Interviewer: The target is a cytochrome c domain-containing protein from Devosia elaeis: MALALAAAMLPLHAVWPGAAAMAGEAPSQEVFDAAYNLGRSSFSSNCASCHGANGEGDAGPSLVGNALLAKVNVVTETIIHGYSYMPPFGDVLTDAQVAAIATYIRNSWGNEYGFVSPEDAEAAR

The starting binder is a nanobody, numbered sequentially rather than by an antibody scheme: DVQLQESGGGLVQAGGSLRLSCAASGSILSFLFVGWWRQAPGKEREFVARIFRESNIALADSVKGRFTISIDSAENTLALQMNRLKPEDTAVYYCFAARGRSYWGQGTQVTVSS

Where does it sit?

Designer: Every structure and outcome here is computed, not measured. The site is mostly loops. The binder's Phe33 in CDR1 and Arg50, Phe52 and Arg53 in CDR2 meet the target's proline-rich stretch from Tyr85 to Val92. Its Phe96 in CDR3 and several framework residues cover target Cys50, Asp58, Ala59 and Tyr85. Each variant is compared with the template, the best design so far.

Interviewer: Would Phe33Lys with Arg53Gln help or hurt the interaction?

Designer: Hurt, badly, in the prediction. Binder Phe33 lies against target Pro87, and binder Arg53 against target Val92. The variant has no reliable placement, and neither mutation can be blamed alone.

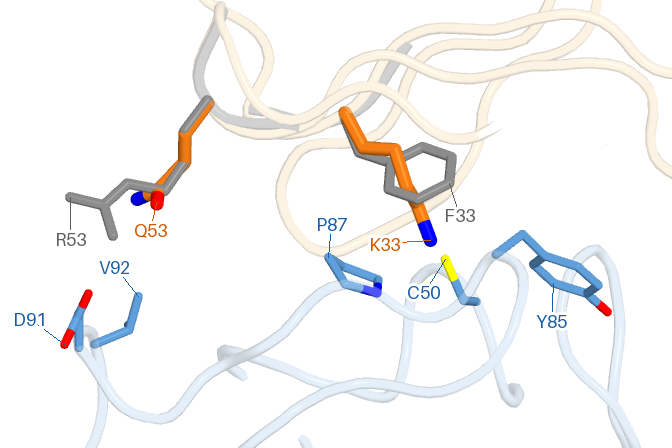
Phe33Lys and Arg53Gln overlaid on the template near target Pro87 and Val92, with old side chains gray, new ones orange and target residues blue. Dashes in these pictures mark polar contacts in a single prediction; only those that persist from model to model count as bonds in the text.

Interviewer: Is Phe52Leu favourable or unfavourable for binding?

Designer: Predicted to be strongly unfavourable. The phenylalanine ring spans target Pro87, Pro88 and Phe89, whereas leucine leaves the docking uncertain. Aromatic faces stack well on proline rings, which may be what leucine lacks.

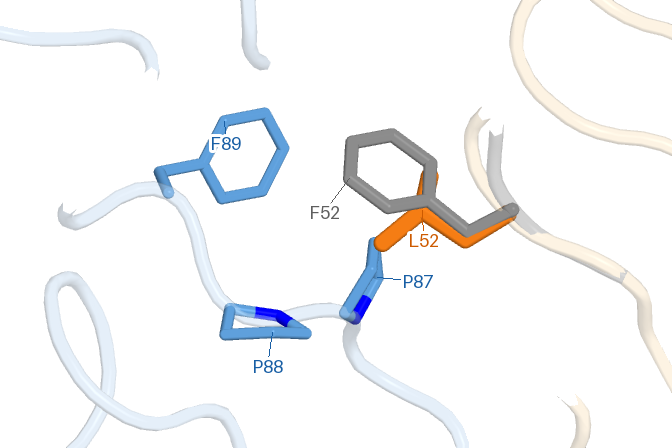
Phe52Leu overlaid on the template beside target Pro87, Pro88 and Phe89.

Interviewer: How does Phe52Ile compare with the template in affinity?

Designer: It is expected to fall far short. No convincing arrangement replaces the ring's contacts with the target's prolines. Isoleucine is also hydrophobic, so greasiness alone seems insufficient.

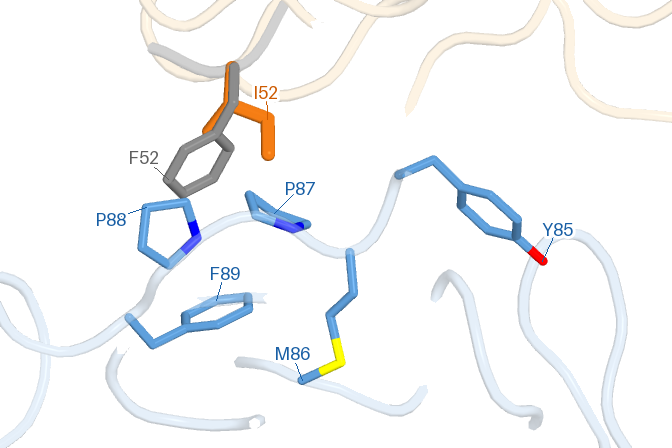
Phe52Ile overlaid on the template along target Tyr85 to Phe89.

Interviewer: Is Phe96Ser an improvement or a regression?

Designer: A large predicted regression. Phenylalanine rests on target Cys50 and Ala59, while the small, polar serine makes no lasting contact. Binder Ser102 gains a backbone-to-backbone hydrogen bond with target Ser49, apparently too little compensation.

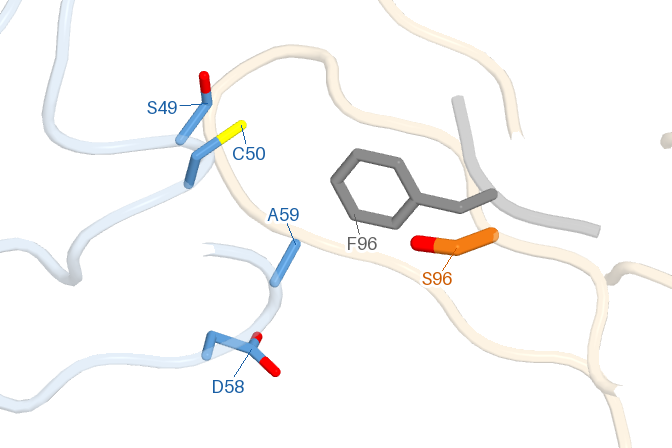
Phe96Ser with target Ser49, Cys50 and Ala59.

Interviewer: Claim: Phe33Leu with Ala98Phe binds about as well as the template. True or false?

Designer: False; modelled binding is much worse. Binder Phe33 covers target Pro87, and binder Ala98 only grazes target Ser49. The variant's position is uncertain, and the lost ring, the added bulk or both could be responsible.

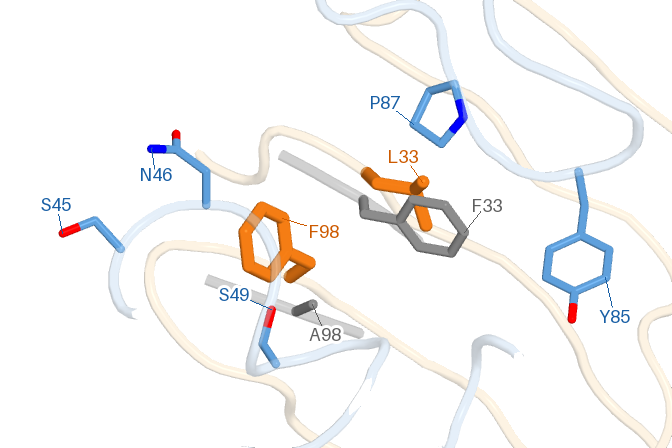
Phe33Leu and Ala98Phe near target Pro87 and Ser49.

Interviewer: Would Phe52Ala help or hurt?

Designer: It is predicted to hurt severely, with no dependable docking. A methyl group presumably cannot cover target Pro87, Pro88 and Phe89 as the ring does.

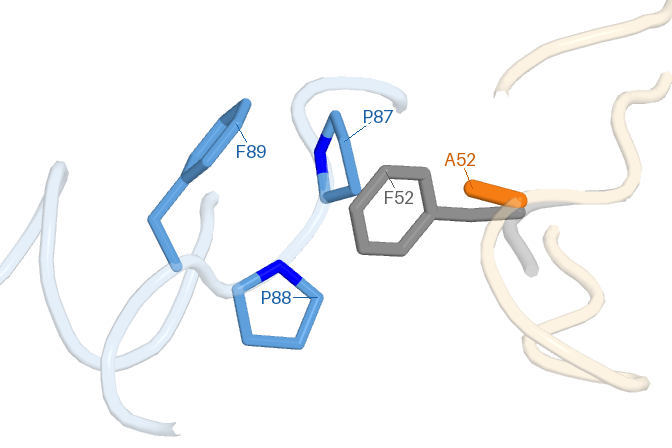
Phe52Ala overlaid on the template beside target Pro87, Pro88 and Phe89.

Interviewer: Is Phe33Met favourable or unfavourable?

Designer: Unfavourable, as computed. Methionine still lies against target Pro87, so the contact survives. A flexible chain probably fits the proline less well than a flat, rigid ring.

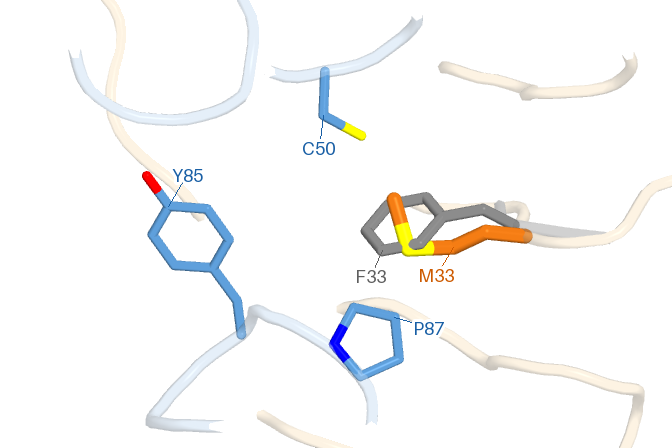
Phe33Met with target Cys50, Tyr85 and Pro87.

Interviewer: How does Arg101Ser compare with the template?

Designer: It outperforms it in predicted affinity and becomes the new template. Both residues merely brush target Ser49 from CDR3, so the contacts don't explain the gain.

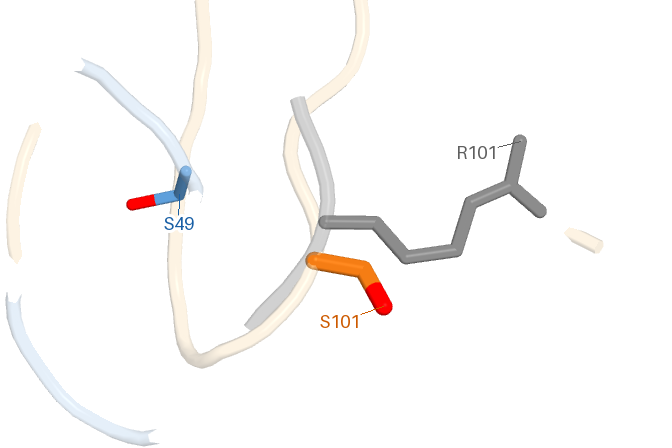
Arg101Ser beside target Ser49.

Interviewer: Is Arg50His an improvement or a regression?

Designer: A steep regression in the prediction. Arginine hydrogen-bonds to the backbone of target Tyr85 and lies along that residue and Pro87. Histidine yields no trustworthy placement, perhaps because it is too short to do both jobs.

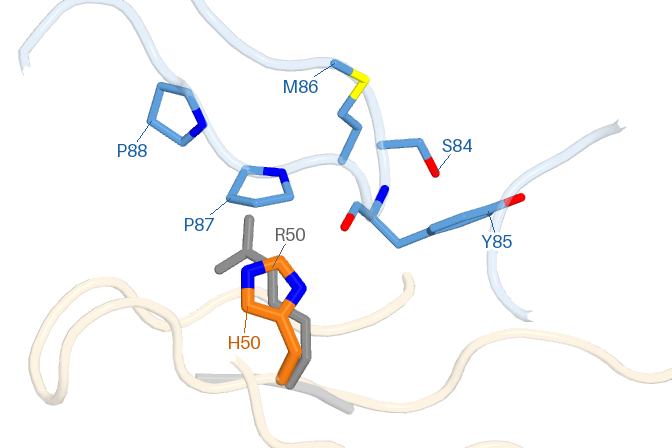
Arg50His near target Tyr85 and Pro87.

Interviewer: Claim: Phe52Trp and the template bind about equally. True or false?

Designer: False; the variant is predicted to bind better, and it is carried forward. Tryptophan keeps the contacts with target Pro87, Pro88 and Phe89, reaches target Val92, and hydrogen-bonds to the backbone of Pro88. Its broader ring and its NH donor plausibly account for the gain.

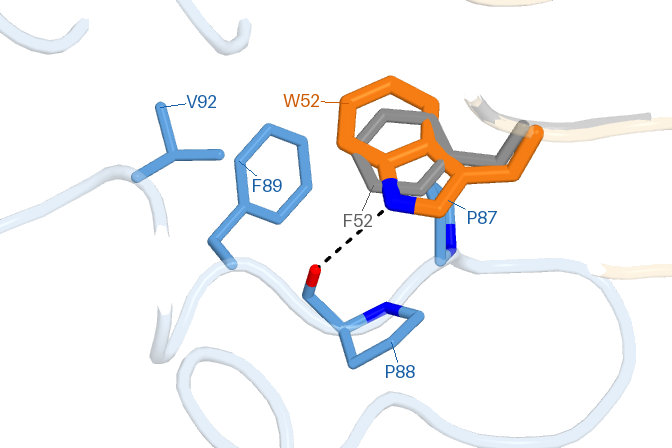
Phe52Trp with target Pro87, Pro88, Phe89 and Val92.

Interviewer: Would Phe96Thr with Ser102Asn help or hurt?

Designer: Hurt greatly, as modelled. Binder Phe96 covers target Cys50 and Ala59, while binder Ser102 sits against target Ser49 and hydrogen-bonds to its backbone. The variant has no clear binding arrangement. Losing the ring is a plausible cause, given Phe96Ser, but the two effects can't be separated.

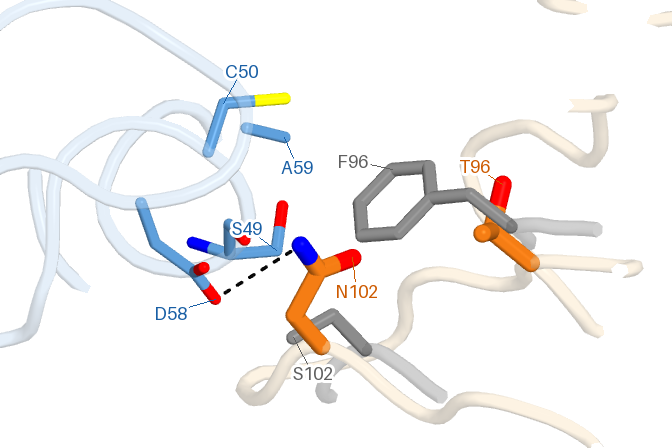
Phe96Thr and Ser102Asn near target Ser49, Cys50 and Ala59.

Interviewer: Is Arg50Met with Trp52Asp favourable or unfavourable?

Designer: Highly unfavourable in the prediction, with the docking left in doubt. The original pair covers the target's prolines and bonds to the backbone of target Tyr85 and Pro88. Neither new side chain normally donates a hydrogen bond, and aspartate brings charge to a nonpolar patch, so either could contribute.

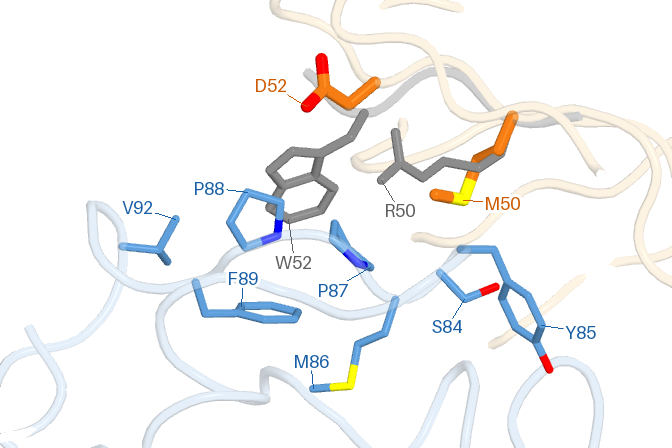
Arg50Met and Trp52Asp overlaid on the template near target Tyr85, Pro87 and Pro88.

Interviewer: How does Phe96Leu compare in affinity?

Designer: It is expected to fall short of the template. Leucine loses target Cys50 and only skims Ala59. Binder Ser102 gains a hydrogen bond to target Asp58, while binder Trp104 stops resting against that aspartate. Leucine seems to fill the ring's space only partly.

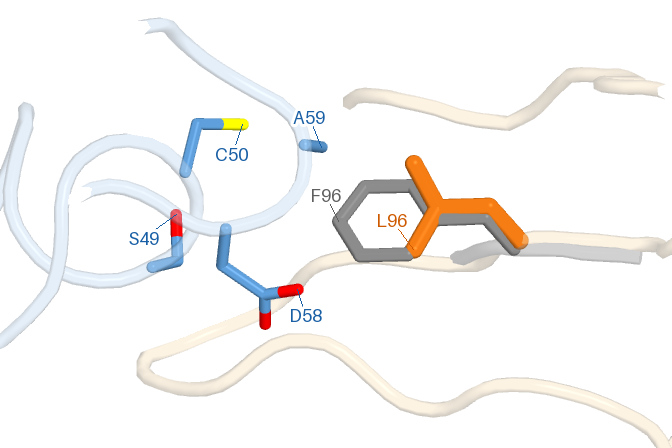
Phe96Leu with target Cys50, Asp58 and Ala59.

Interviewer: Is Phe96Arg an improvement or a regression?

Designer: A major computed regression, with no reliable placement. Although target Asp58 is nearby, the ring's actual partners are the nonpolar Cys50 and Ala59, which probably suit a charged group poorly.

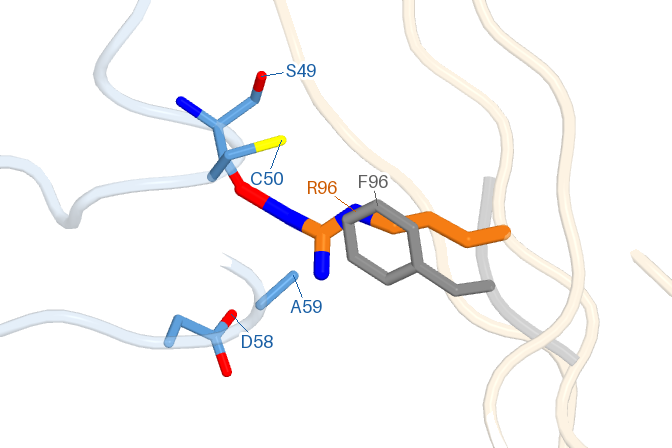
Phe96Arg near target Cys50, Asp58 and Ala59.

Interviewer: Claim: Leu32Met with Gly100Ala binds about as well as the template. True or false?

Designer: False; predicted binding is better, and both mutations join the template. Binder Met32 reaches target Val92, where leucine has no lasting contact. Binder Ala100 lightly touches target Ser44, as well as the Ser45 and Ser49 that glycine brushes, and the backbone of binder Arg99 gains a hydrogen bond to Ser49. Extra packing or a steadier CDR3 could help, but neither mutation is tested alone.

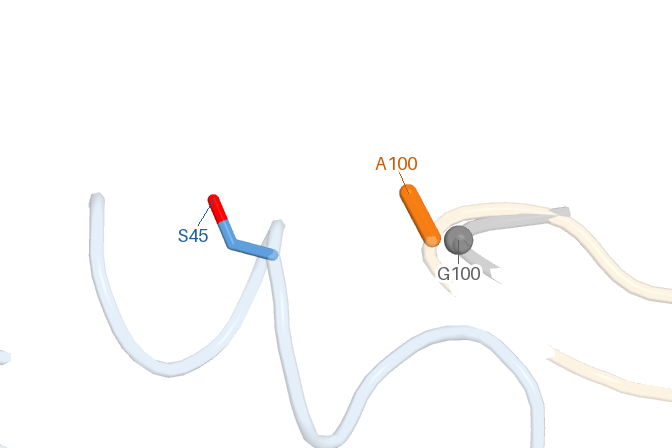
Gly100Ala beside target Ser45.

Interviewer: Would Ser102Arg help or hurt?

Designer: Hurt, by prediction. Arginine stays against target Ser49 and adds a salt bridge with target Asp58, but loses serine's hydrogen bond to the Ser49 backbone. That looks like a poor trade, perhaps because binder Arg45 already pairs with the aspartate.

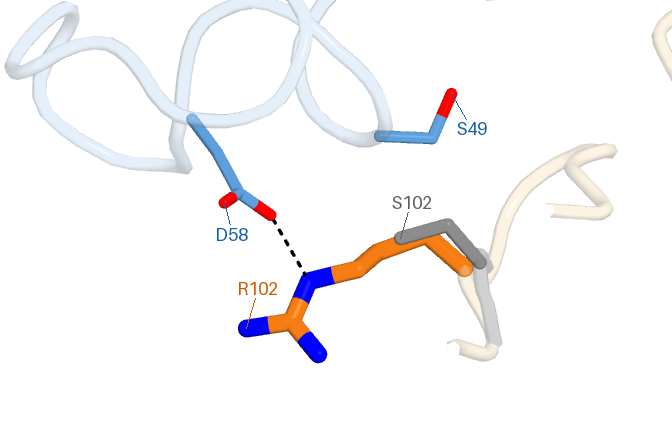
Ser102Arg with target Ser49 and Asp58.

Interviewer: Is Arg50Asn favourable or unfavourable?

Designer: Very unfavourable, as modelled. Asparagine keeps the hydrogen bond to the backbone of target Tyr85 but loses the contact with target Pro87. This suggests that arginine's long side chain matters for packing as well as for placing a donor.

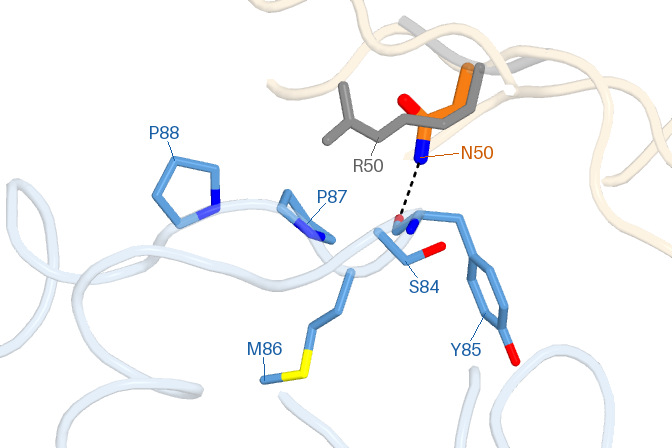
Arg50Asn near target Tyr85 and Pro87.

Interviewer: Which design is best overall?

Designer: The one carrying Leu32Met, Phe52Trp, Gly100Ala and Arg101Ser. It is predicted to bind far better than the start, with a confidently modelled interface. Its sequence is: DVQLQESGGGLVQAGGSLRLSCAASGSILSFMFVGWWRQAPGKEREFVARIWRESNIALADSVKGRFTISIDSAENTLALQMNRLKPEDTAVYYCFAARASSYWGQGTQVTVSS

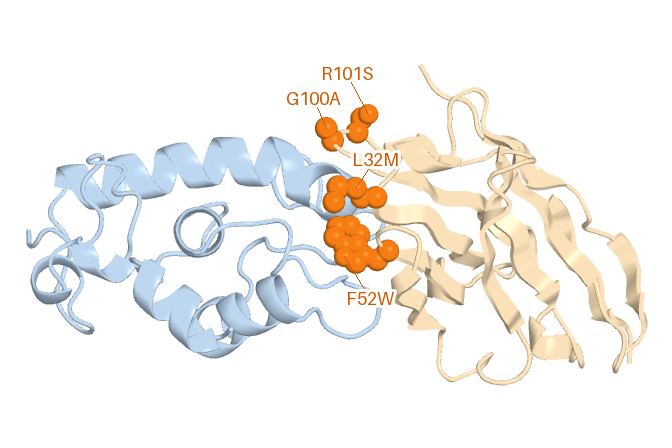
The whole final complex, with the target pale blue, the binder pale orange and side chains that differ from the start as orange spheres.

Interviewer: What does this target want from a binder?

Designer: The predictions favour aromatic rings against its nonpolar patches: binder Phe33 on target Pro87, binder Trp52 across target Pro87, Pro88 and Phe89, and binder Phe96 on target Cys50 and Ala59. They also favour side chains that both pack and hydrogen-bond to the target's backbone, as binder Arg50, Trp52 and Ser102 do at target Tyr85, Pro88 and Ser49 respectively.

Around that core, binder Met32 and Arg53 meet target Val92, and small residues suit binder positions 100 and 101, though only Ser101 has an isolated benefit. The framework's contacts go untested: binder Trp37 and Phe47 lie against target Tyr85, while binder Arg45 and Trp104 engage target Asp58.

The predictions argue against swapping the three core rings for aliphatic, small polar or charged side chains, shortening binder Arg50, or giving up binder Ser102's hydrogen bond for a salt bridge.